User: An isoleucine on one helix of my target is ringed by hydrophobic binder side chains in the starting model. The target is a DUF1722 domain-containing protein from Enterobacterales, and the design is a 74-residue minibinder.

Target: MAQNNQMKQSVEYCHARDELDALCTAGITRGQLMAFHSRYKLVLLAHSQPEYRAIGPFIASMDKWSSLIEFTAEYRQRLLQLLSHSPTVANHTNVLMHMQGYFRPYLTSTQRQALAQLIDQYRLGELPLSAPIAQITAYMIEFPNDYLASQHYFTFYSDQG

Starting binder: MRRLSPRFERALRRFERALRRLARVAPGYSDALADSLVEAARRRGVSEEEVIEYLARRGGPYLRRYARRRARRR

This is the structural model for those sequences.
């Protein structure tokens, strides 16, 4: 049977699968699919950078498809394949660096350097993931960002470490 | 103290979840990050007393305890 195929799926995988399937059962719209993808982008990057880079142009091609149902079925396949990868320290470090970039216009040089050091301490195993996440969420409070606020990344990883 | 936006409240809850986890392994560091949030609010013209009072009323368990500790240092 398929579920005896040697791999248990992550919480992220199951959460994304179930949310997308619920939207599809209710009659998914293009806007709902775009918003769904947006909420998962940093989670996807944490699981696979190459597949994350490929799925963006795929999503951008949605308007060229005549059937949203067929497009969404293909998107679902790509999404779940991507989420079958396990996140790594290197992948999380890359995500943290991406998030740091959103704050660049608002932070002093000293603040940027301190955040970079915190991310590097995580990369080197000196601090848990929760340390750079705490600093980033503090900056999200001070410098609100709608995209970051929407991310399920914080749903799954705020209390890891 | 006045309620802030749902967006701010969500960000505060995410911040507290990370701090609570960090406090299990590095409690002095988690308090230092909470201190930096209070200082950030001061830079935006919100008094320390207002921030501490807000955290005591609207924070989760960790931030409420932090706020009580901060208030006692006066």
């Amino acid at each position: 049977m398929a579920q005896n195929n040697q791999m248990k799926q992550s919480v992220e995988y199951c959460h994304a699968r179930d949310e997308l399937d619920a939207l599809c059962t209710a009659g998914i719209t293009r806007g709902q699919l775009m918003a769904f993808h947006s909420r998962y982008k940093l989670v996807l990057l944490a699981h696979s950078q190459p597949e994350y880079r490929a799925i963006g142009p795929f999503i951008a091609s949605m308007d060229k498809w005549s059937s949203l149902i067929e497009f969404t079925a293909e998107y679902r396949q790509r999404l779940l394949q991507l989420l079958s990868h396990s996140p790594t320290v290197a992948n999380h470090t890359n995500v943290l660096m991406h998030m740091q970039g959103y704050f660049r216009p608002y932070l002093t040089s000293t603040q940027r350097q301190a955040l970079a050091q915190l991310i590097d301490q995580y990369r080197l195993g000196e601090l848990p993931l929760s340390a750079p996440i705490a600093q980033i969420t503090a900056y999200m409070i001070e410098f609100p960002n709608d995209y970051l606020a929407s991310q399920h990344y914080f749903t799954f990883y705020s209390d890891q470490g | 103290m006045r309620r802030l936006s749902p967006r701010f409240e969500r960000a505060l809850r995410r911040f507290e979840r990370a701090l609570r986890r960090l406090a299990r392994v590095a409690p002095g560091y988690s308090d230092a990050l909470a201190d930096s949030l209070v200082e950030a609010a001061r830079r935006r013209g919100v008094s320390e007393e207002e921030v501490i009072e807000y955290l005591a009323r609207r924070g989760g368990p960790y931030l409420r305890r932090y706020a009580r500790r901060r208030a006692r240092r006066r």

Expert: That is the target's Ile141, met by the binder's Phe8, Ala11, Leu12, Phe15 and Leu37. Residues numbered above 100 here belong to the target, and the rest to the binder. Every structure and binding outcome comes from computation, and none has been measured. Each variant is compared with the parent, the best design up to that point.

User: On the binder's second helix, Leu33 grazes the target's Ala131, Ala134 and Gln135, and Ala40 rests against Glu142. Is predicted binding tighter or looser after Leu33→Ile with Ala40→Lys?

Expert: Much looser, as predicted, and the variant has no reliable binding pose. Lysine could in principle pair with Glu142, but its length may crowd a spot that alanine fits. Either replacement could be responsible.

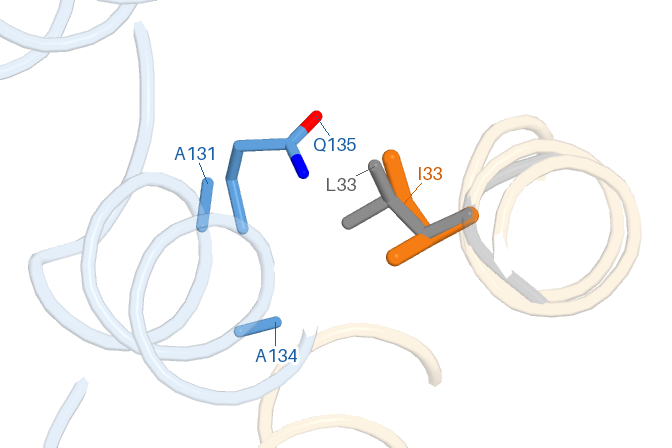
Leu33→Ile, overlaid on the parent's pose near Ala131, Ala134 and Gln135, with the old side chain gray, the new one orange and target residues blue. Each close-up shows one of several predicted models, with close polar atoms joined by dashes; a bond that most other predictions lack is treated as absent in the text.

User: On the first helix, Leu19 brushes Ala134, and Leu22 lies against Pro128 and Ala131. Does Leu19→Val with Leu22→Glu do anything to binding?

Expert: Yes, it is predicted to weaken it greatly, and the pose is uncertain. A carboxylate against proline and alanine would give up water without gaining a partner, though the shorter valine may also contribute.

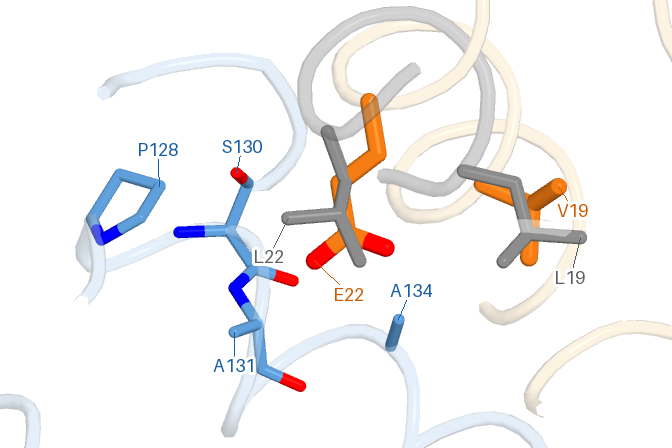
Leu22→Glu and Leu19→Val, overlaid on the parent's pose beside Pro128, Ser130, Ala131 and Ala134.

User: Quick sanity check on Leu22→Tyr alone, at that same contact with Pro128 and Ala131: gain, loss, or wash?

Expert: A large predicted loss, with no trustworthy pose. Aromatic rings often stack well on proline, but this one may be too bulky for the space, or its hydroxyl poorly placed.

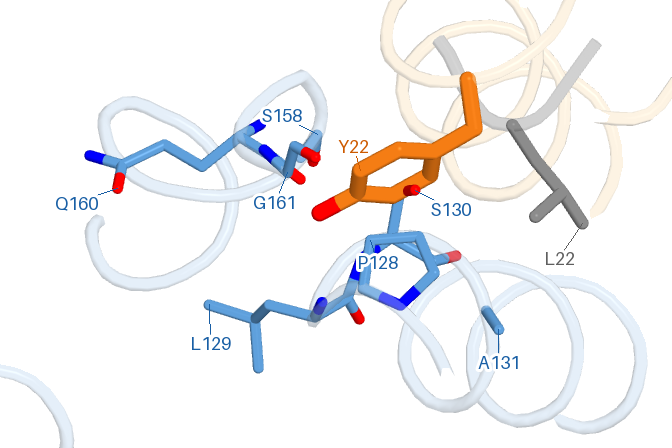
Leu22→Tyr, overlaid on the parent's pose near Pro128, Ser130, Ala131 and Gln160.

User: Ala18, on the first helix, sits against Ile133 and Ala134. Tell me what Ala18→Ile does to affinity for the target.

Expert: It lowers the predicted affinity and leaves the placement in doubt. Isoleucine matches the hydrophobic surroundings, so size is the likelier problem: its branched side chain could hold the helices apart.

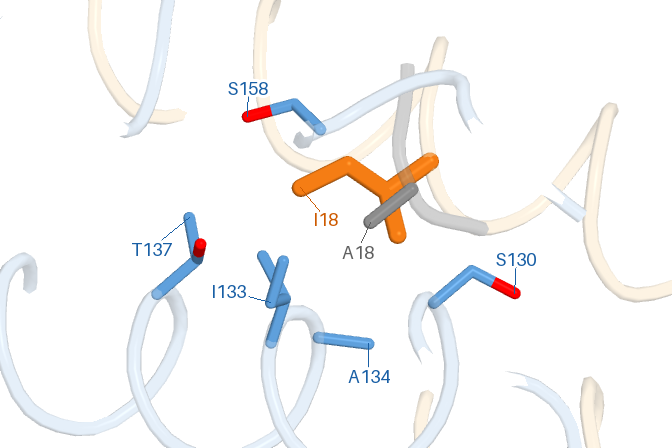
Ala18→Ile beside the target's Ser130, Ile133, Ala134 and Thr137.

User: Does Ala18→Gln, facing the same Ile133 and Ala134, outperform the parent at binding?

Expert: No, it is predicted to underperform, again without a dependable pose. Glutamine is more flexible than isoleucine, but it still adds bulk, and it brings a polar amide to a nonpolar contact.

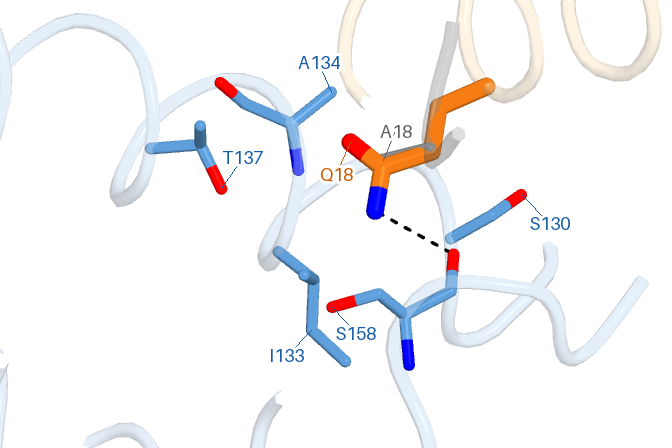
Ala18→Gln near the target's Ile133, Ala134 and Ser158.

User: On the second helix, Tyr29 touches Leu118 and Arg44 leans on Glu142. Tighter or looser after Tyr29→Phe with Arg44→Gly?

Expert: Far looser in the prediction, with no settled pose. Phenylalanine drops the hydroxyl, while glycine removes a positive charge near Glu142 and may loosen the helix. Their effects can't be separated here.

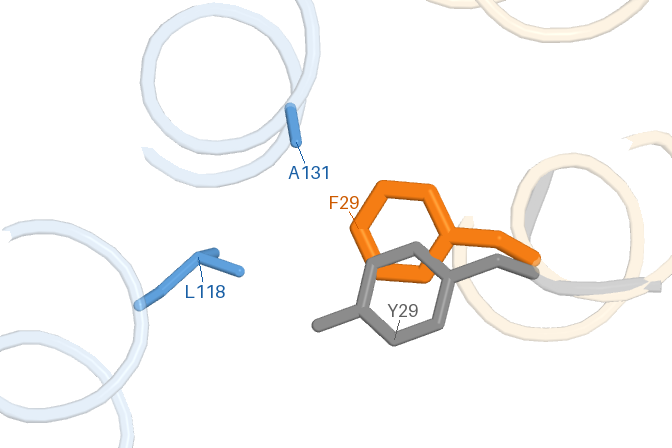
Tyr29→Phe, overlaid on the parent's pose near Leu118 and Ala131.

User: Leu12, on the first helix, is part of the ring around Ile141. Does Leu12→Asn change binding at all?

Expert: Yes, modelled binding weakens sharply, and the pose is unreliable. Asparagine is polar and a poorer helix former, so it probably disrupts the hydrophobic cluster around Ile141.

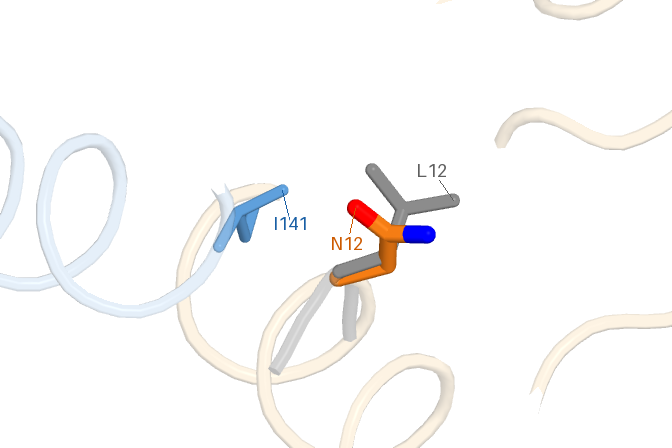
Leu12→Asn beside the target's Ile141.

User: Arg17, on the first helix, hydrogen-bonds to the Thr155 backbone and touches Ser158. Arg43, on the second, forms a salt bridge with Glu142. Arg17→Thr with Arg43→Leu: gain, loss, or wash?

Expert: A heavy computed loss, with no convincing pose. Threonine is probably too short to reach that backbone, and leucine cannot form a salt bridge. Either could explain the drop.

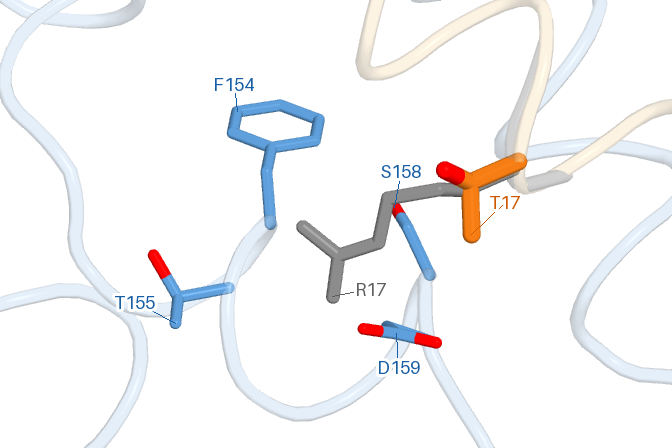
Arg17→Thr near the target's Phe154, Thr155, Ser158 and Asp159.

User: Back at Ala18, against Ile133 and Ala134, tell me what Ala18→Glu does to affinity.

Expert: Predicted affinity falls steeply, and the pose is uncertain. Isoleucine, glutamine and glutamate all exceed alanine in size, which suggests a tight space. Burying a charge there may account for glutamate's larger penalty.

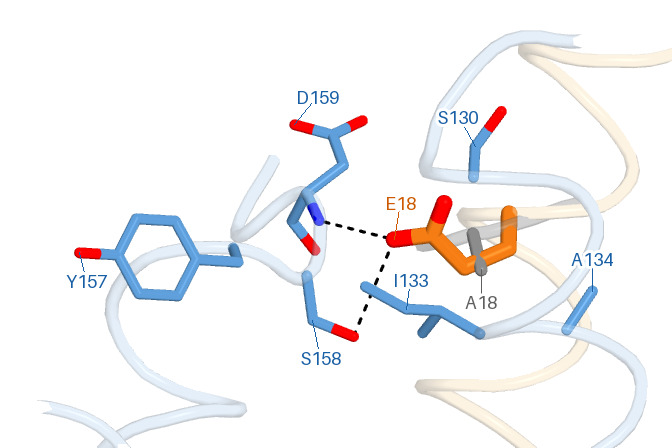
Ala18→Glu near the target's Ile133, Ala134, Ser158 and Asp159.

User: Arg14, on the first helix, hydrogen-bonds to the backbone of Ala149 and Gln151 and lies against Phe154. Arg44 touches Glu142. Does Arg14→Glu with Arg44→Val outperform the parent?

Expert: No, it is expected to bind less well, and no pose is reliable. Glutamate cannot donate hydrogen bonds to backbone carbonyls and is a poor neighbour for Phe154. Valine removes a charge near Glu142, so the cause may be shared.

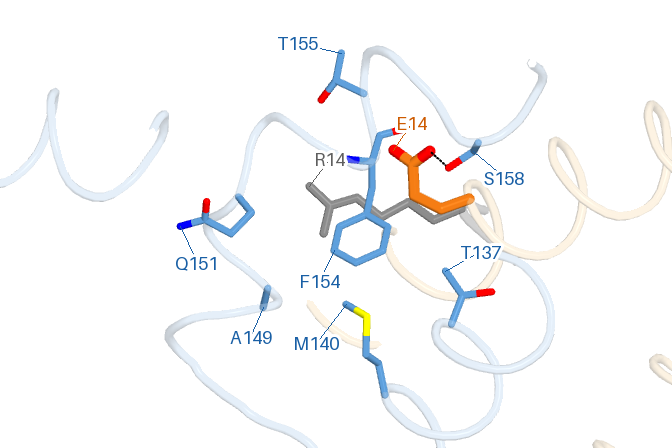
Arg14→Glu near the target's Ala149, Gln151, Phe154 and Thr155.

User: Phe15, on the first helix, covers Ala134, Thr137, Ala138 and Ile141, and Arg43 pairs with Glu142. Tighter or looser after Phe15→Ile with Arg43→Tyr?

Expert: Predicted binding is much looser, with the placement unresolved. Isoleucine branches close to the backbone and may fit this surface badly, while tyrosine gives up the charge pair. Neither is tested alone.

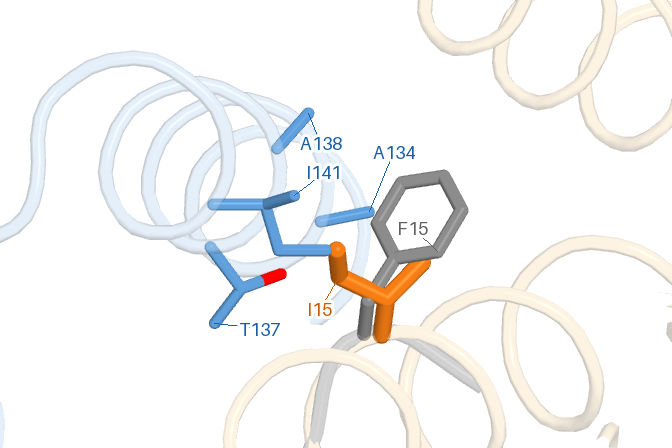
Phe15→Ile, overlaid on the parent's pose against Ala134, Thr137, Ala138 and Ile141.

User: Does Leu22→Phe, where leucine meets Pro128 and Ala131, do anything to binding?

Expert: Yes, it weakens predicted binding greatly and leaves no dependable pose. Phenylalanine fares poorly just as tyrosine does, so the ring's bulk is a likelier cause than the hydroxyl.

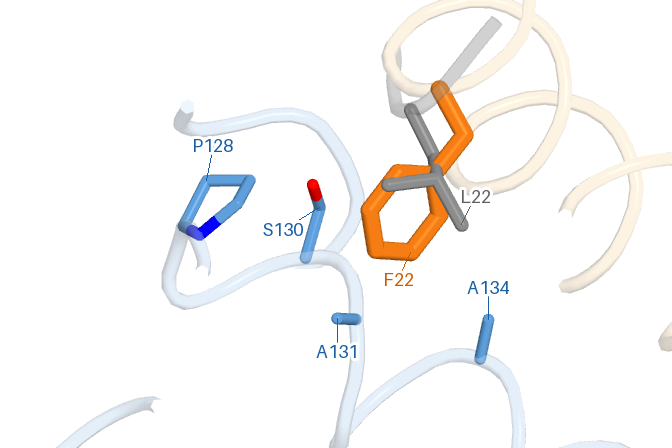
Leu22→Phe beside the target's Pro128, Ser130, Ala131 and Ala134.

User: Leu33 only skims Ala131, Ala134 and Gln135. Quick check on Leu33→Ile alone: gain, loss, or wash?

Expert: A large predicted gain, and this variant becomes the parent. Ile33 settles against Ala134 and Gln135, probably because its branch near the backbone fills space that leucine leaves open. This also points to Ala40→Lys as the trouble in the earlier pair.

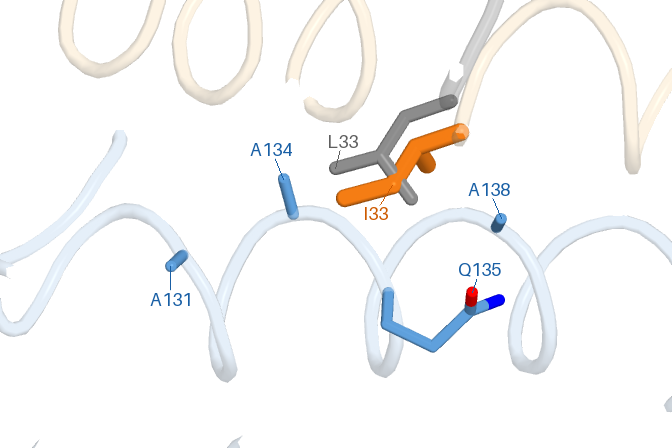
Leu33→Ile against the target's Ala131, Ala134, Gln135 and Ala138.

User: In this parent, Phe15 contacts Thr137, Ala138 and Ile141. Tyr29 touches Leu118 and Leu127 and hydrogen-bonds to Gln121. Tell me what Phe15→Leu with Tyr29→Ile does to affinity.

Expert: It raises the predicted affinity, and both replacements carry forward. Leu15 keeps the ring's contacts and adds Ala134, which Leu19 now meets too. Ile29 retains only Leu127. Smaller side chains may let the binder sit closer, but neither replacement can take the credit alone.

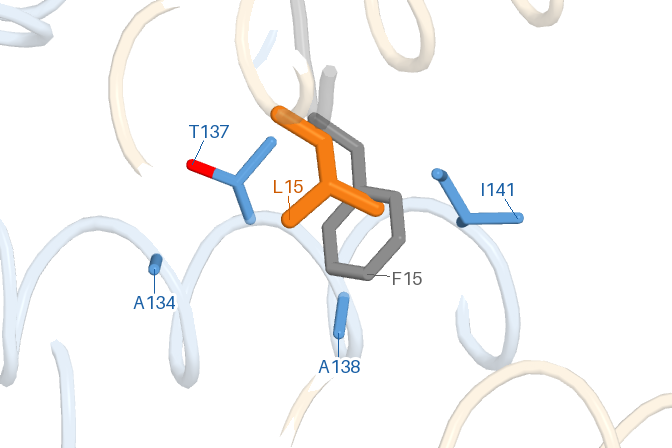
Phe15→Leu against the target's Ala134, Thr137, Ala138 and Ile141.

User: Arg43 still forms its salt bridge with Glu142. Does Arg43→Leu on its own outperform the parent?

Expert: No, it underperforms by a wide margin in the prediction. Leu43 merely brushes Gln111. Leu37 picks up Glu142 and Ala40 meets Phe143, but Arg14 loses its backbone hydrogen bonds and Arg17 leaves Ser158. The salt bridge seems to help position the whole binder, and its loss may have hurt the earlier pairs that replace Arg43.

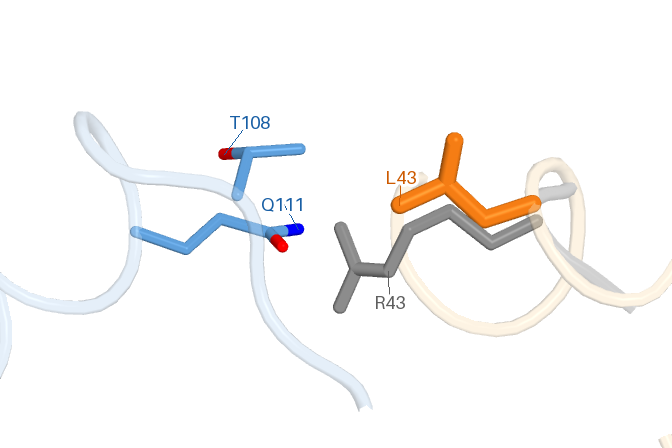
Arg43→Leu near the target's Thr108 and Gln111, with the parent overlaid on the variant's pose.

User: Leu12 now makes only light contact with Ile141. Tighter or looser after Leu12→Thr?

Expert: Looser, by the prediction. Thr12 still grazes Ile141, but Ala18 loses Ile133, and the Leu22 backbone loses a hydrogen bond to Ser130. The local contact doesn't explain this. Since asparagine also fares poorly, leucine may be supporting the binder's own helix and core.

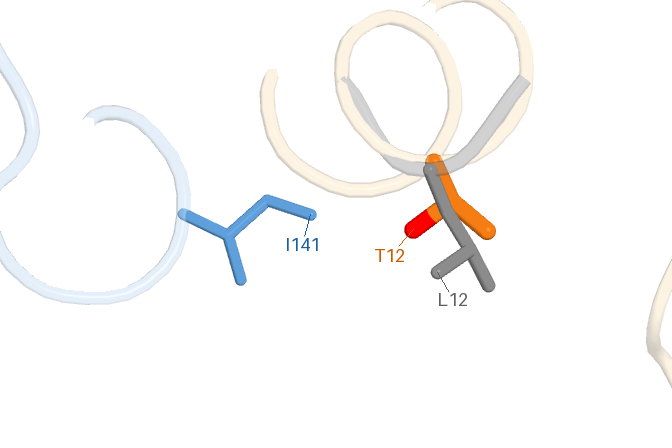
Leu12→Thr beside the target's Ile141.

User: Arg14 bonds to the Ala149 and Gln151 backbone and touches Phe154. Ile52, on the third helix, has no lasting target contact. Does Arg14→Leu with Ile52→Leu affect binding?

Expert: Yes, it strengthens predicted binding, and this becomes the parent. Leu14 keeps the Phe154 contact, while the binder's Arg10 gains hydrogen bonds to the Ala149 backbone and Thr155. Ala18 loses Ile133. Leucine plausibly suits the aromatic ring and frees the loop for Arg10. Leu52 stays off the target but could contribute through the fold.

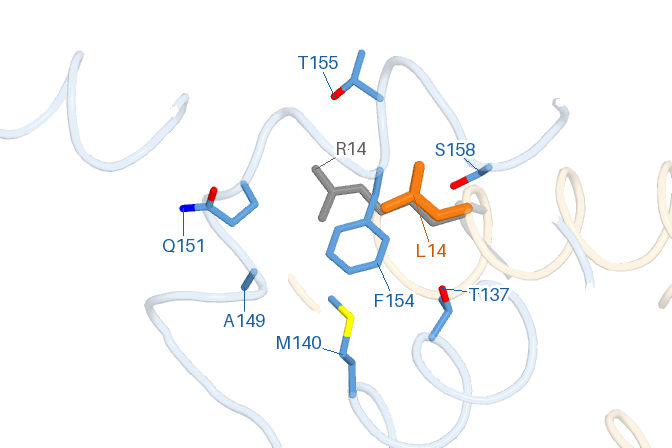
Arg14→Leu near the target's Ala149, Gln151, Phe154 and Thr155.

User: Leu14 rests on Phe154, and Arg44 now just skims Glu142. Leu14→Arg with Arg44→Gly: gain, loss, or wash?

Expert: A predicted loss. Arg14 touches Phe154 and regains the Ala149 backbone, but Arg10 loses its bonds to Ala149 and Thr155. Gly44 makes no persistent target contact. The two arginines appear to compete for one loop, though glycine may also destabilize the second helix.

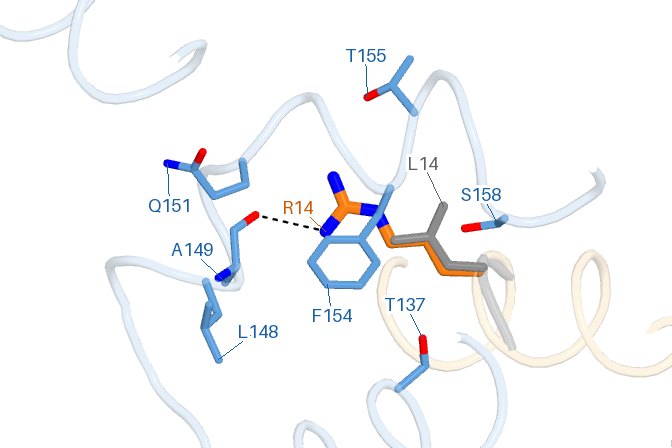
Leu14→Arg near the target's Ala149, Gln151, Phe154 and Thr155.

User: Arg10, on the first helix, hydrogen-bonds to Thr155 and the backbone of Ala149 and Gln151. Arg43 pairs with Glu142. Tell me what Arg10→Tyr with Arg43→Leu does to affinity.

Expert: It lowers the computed affinity. Tyr10 keeps only the Thr155 bond, and Leu43 trades the salt bridge for faint contact with Thr108 and Gln111. Ile33 gains Leu118, and Leu37 gains Ala138 and Glu142, evidently without compensating. Arg43→Leu is already unfavorable alone, so tyrosine's share is unclear.

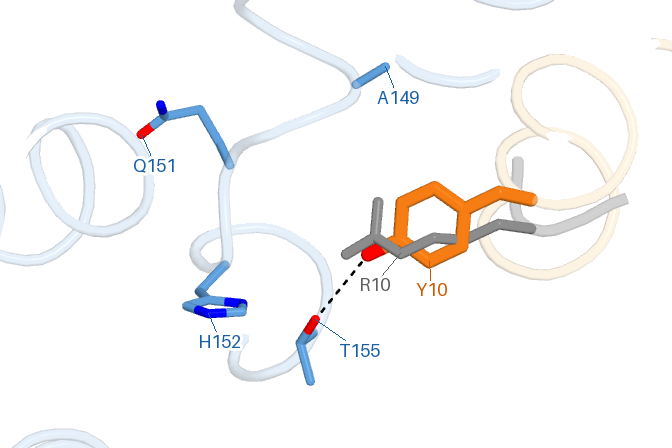
Arg10→Tyr near the target's Ala149, Gln151, His152 and Thr155.

User: Which design comes out best overall?

Expert: The one carrying Arg14→Leu, Phe15→Leu, Tyr29→Ile, Leu33→Ile and Ile52→Leu. It is predicted to bind far better than the starting design, and its interface is modelled with confidence.

Final binder: MRRLSPRFERALRLLERALRRLARVAPGISDAIADSLVEAARRRGVSEEEVLEYLARRGGPYLRRYARRRARRR

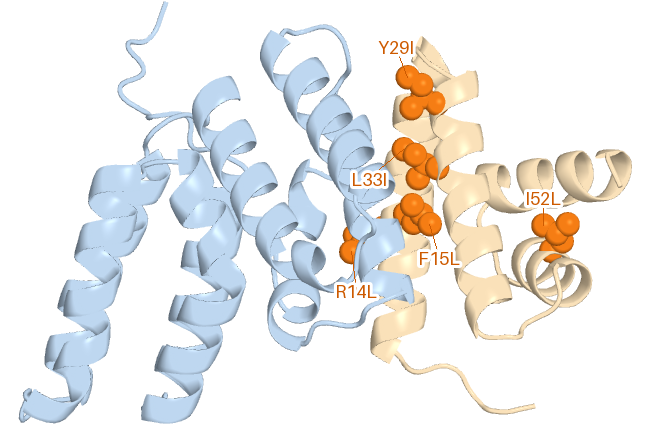
The final complex, with the target pale blue, the binder pale orange and the side chains that differ from the start as orange spheres.

User: What does this target want from a binder?

Expert: The predictions favor a closely fitted hydrophobic centre with arginines around it. The binder's Phe8, Ala11 and Leu37 enclose the target's Ile141, with Leu12 apparently in support. Leu15, Ala18, Leu19 and Ile33 gather around Ala134, and Leu22 and Val25 cover Pro128. Shape matters: isoleucine at 33 is the clearest single gain, while alanine at 18 and leucine at 22 beat every alternative tried. Leucine at 14 and 15 and isoleucine at 29 are favored too, though only as members of pairs.

At the edges, the predictions favor Arg43 paired with Glu142, and an arginine bonding to the backbone at Ala149 and Gln151, a role Arg10 fills in the final design. Arg7 and Arg17 also form salt bridges with Asp146 and Asp159, though neither is tested alone.

They disfavor larger side chains at 18, aromatic rings at 22, polar residues at 12, probably lysine at 40, and giving up the positive charge at 43.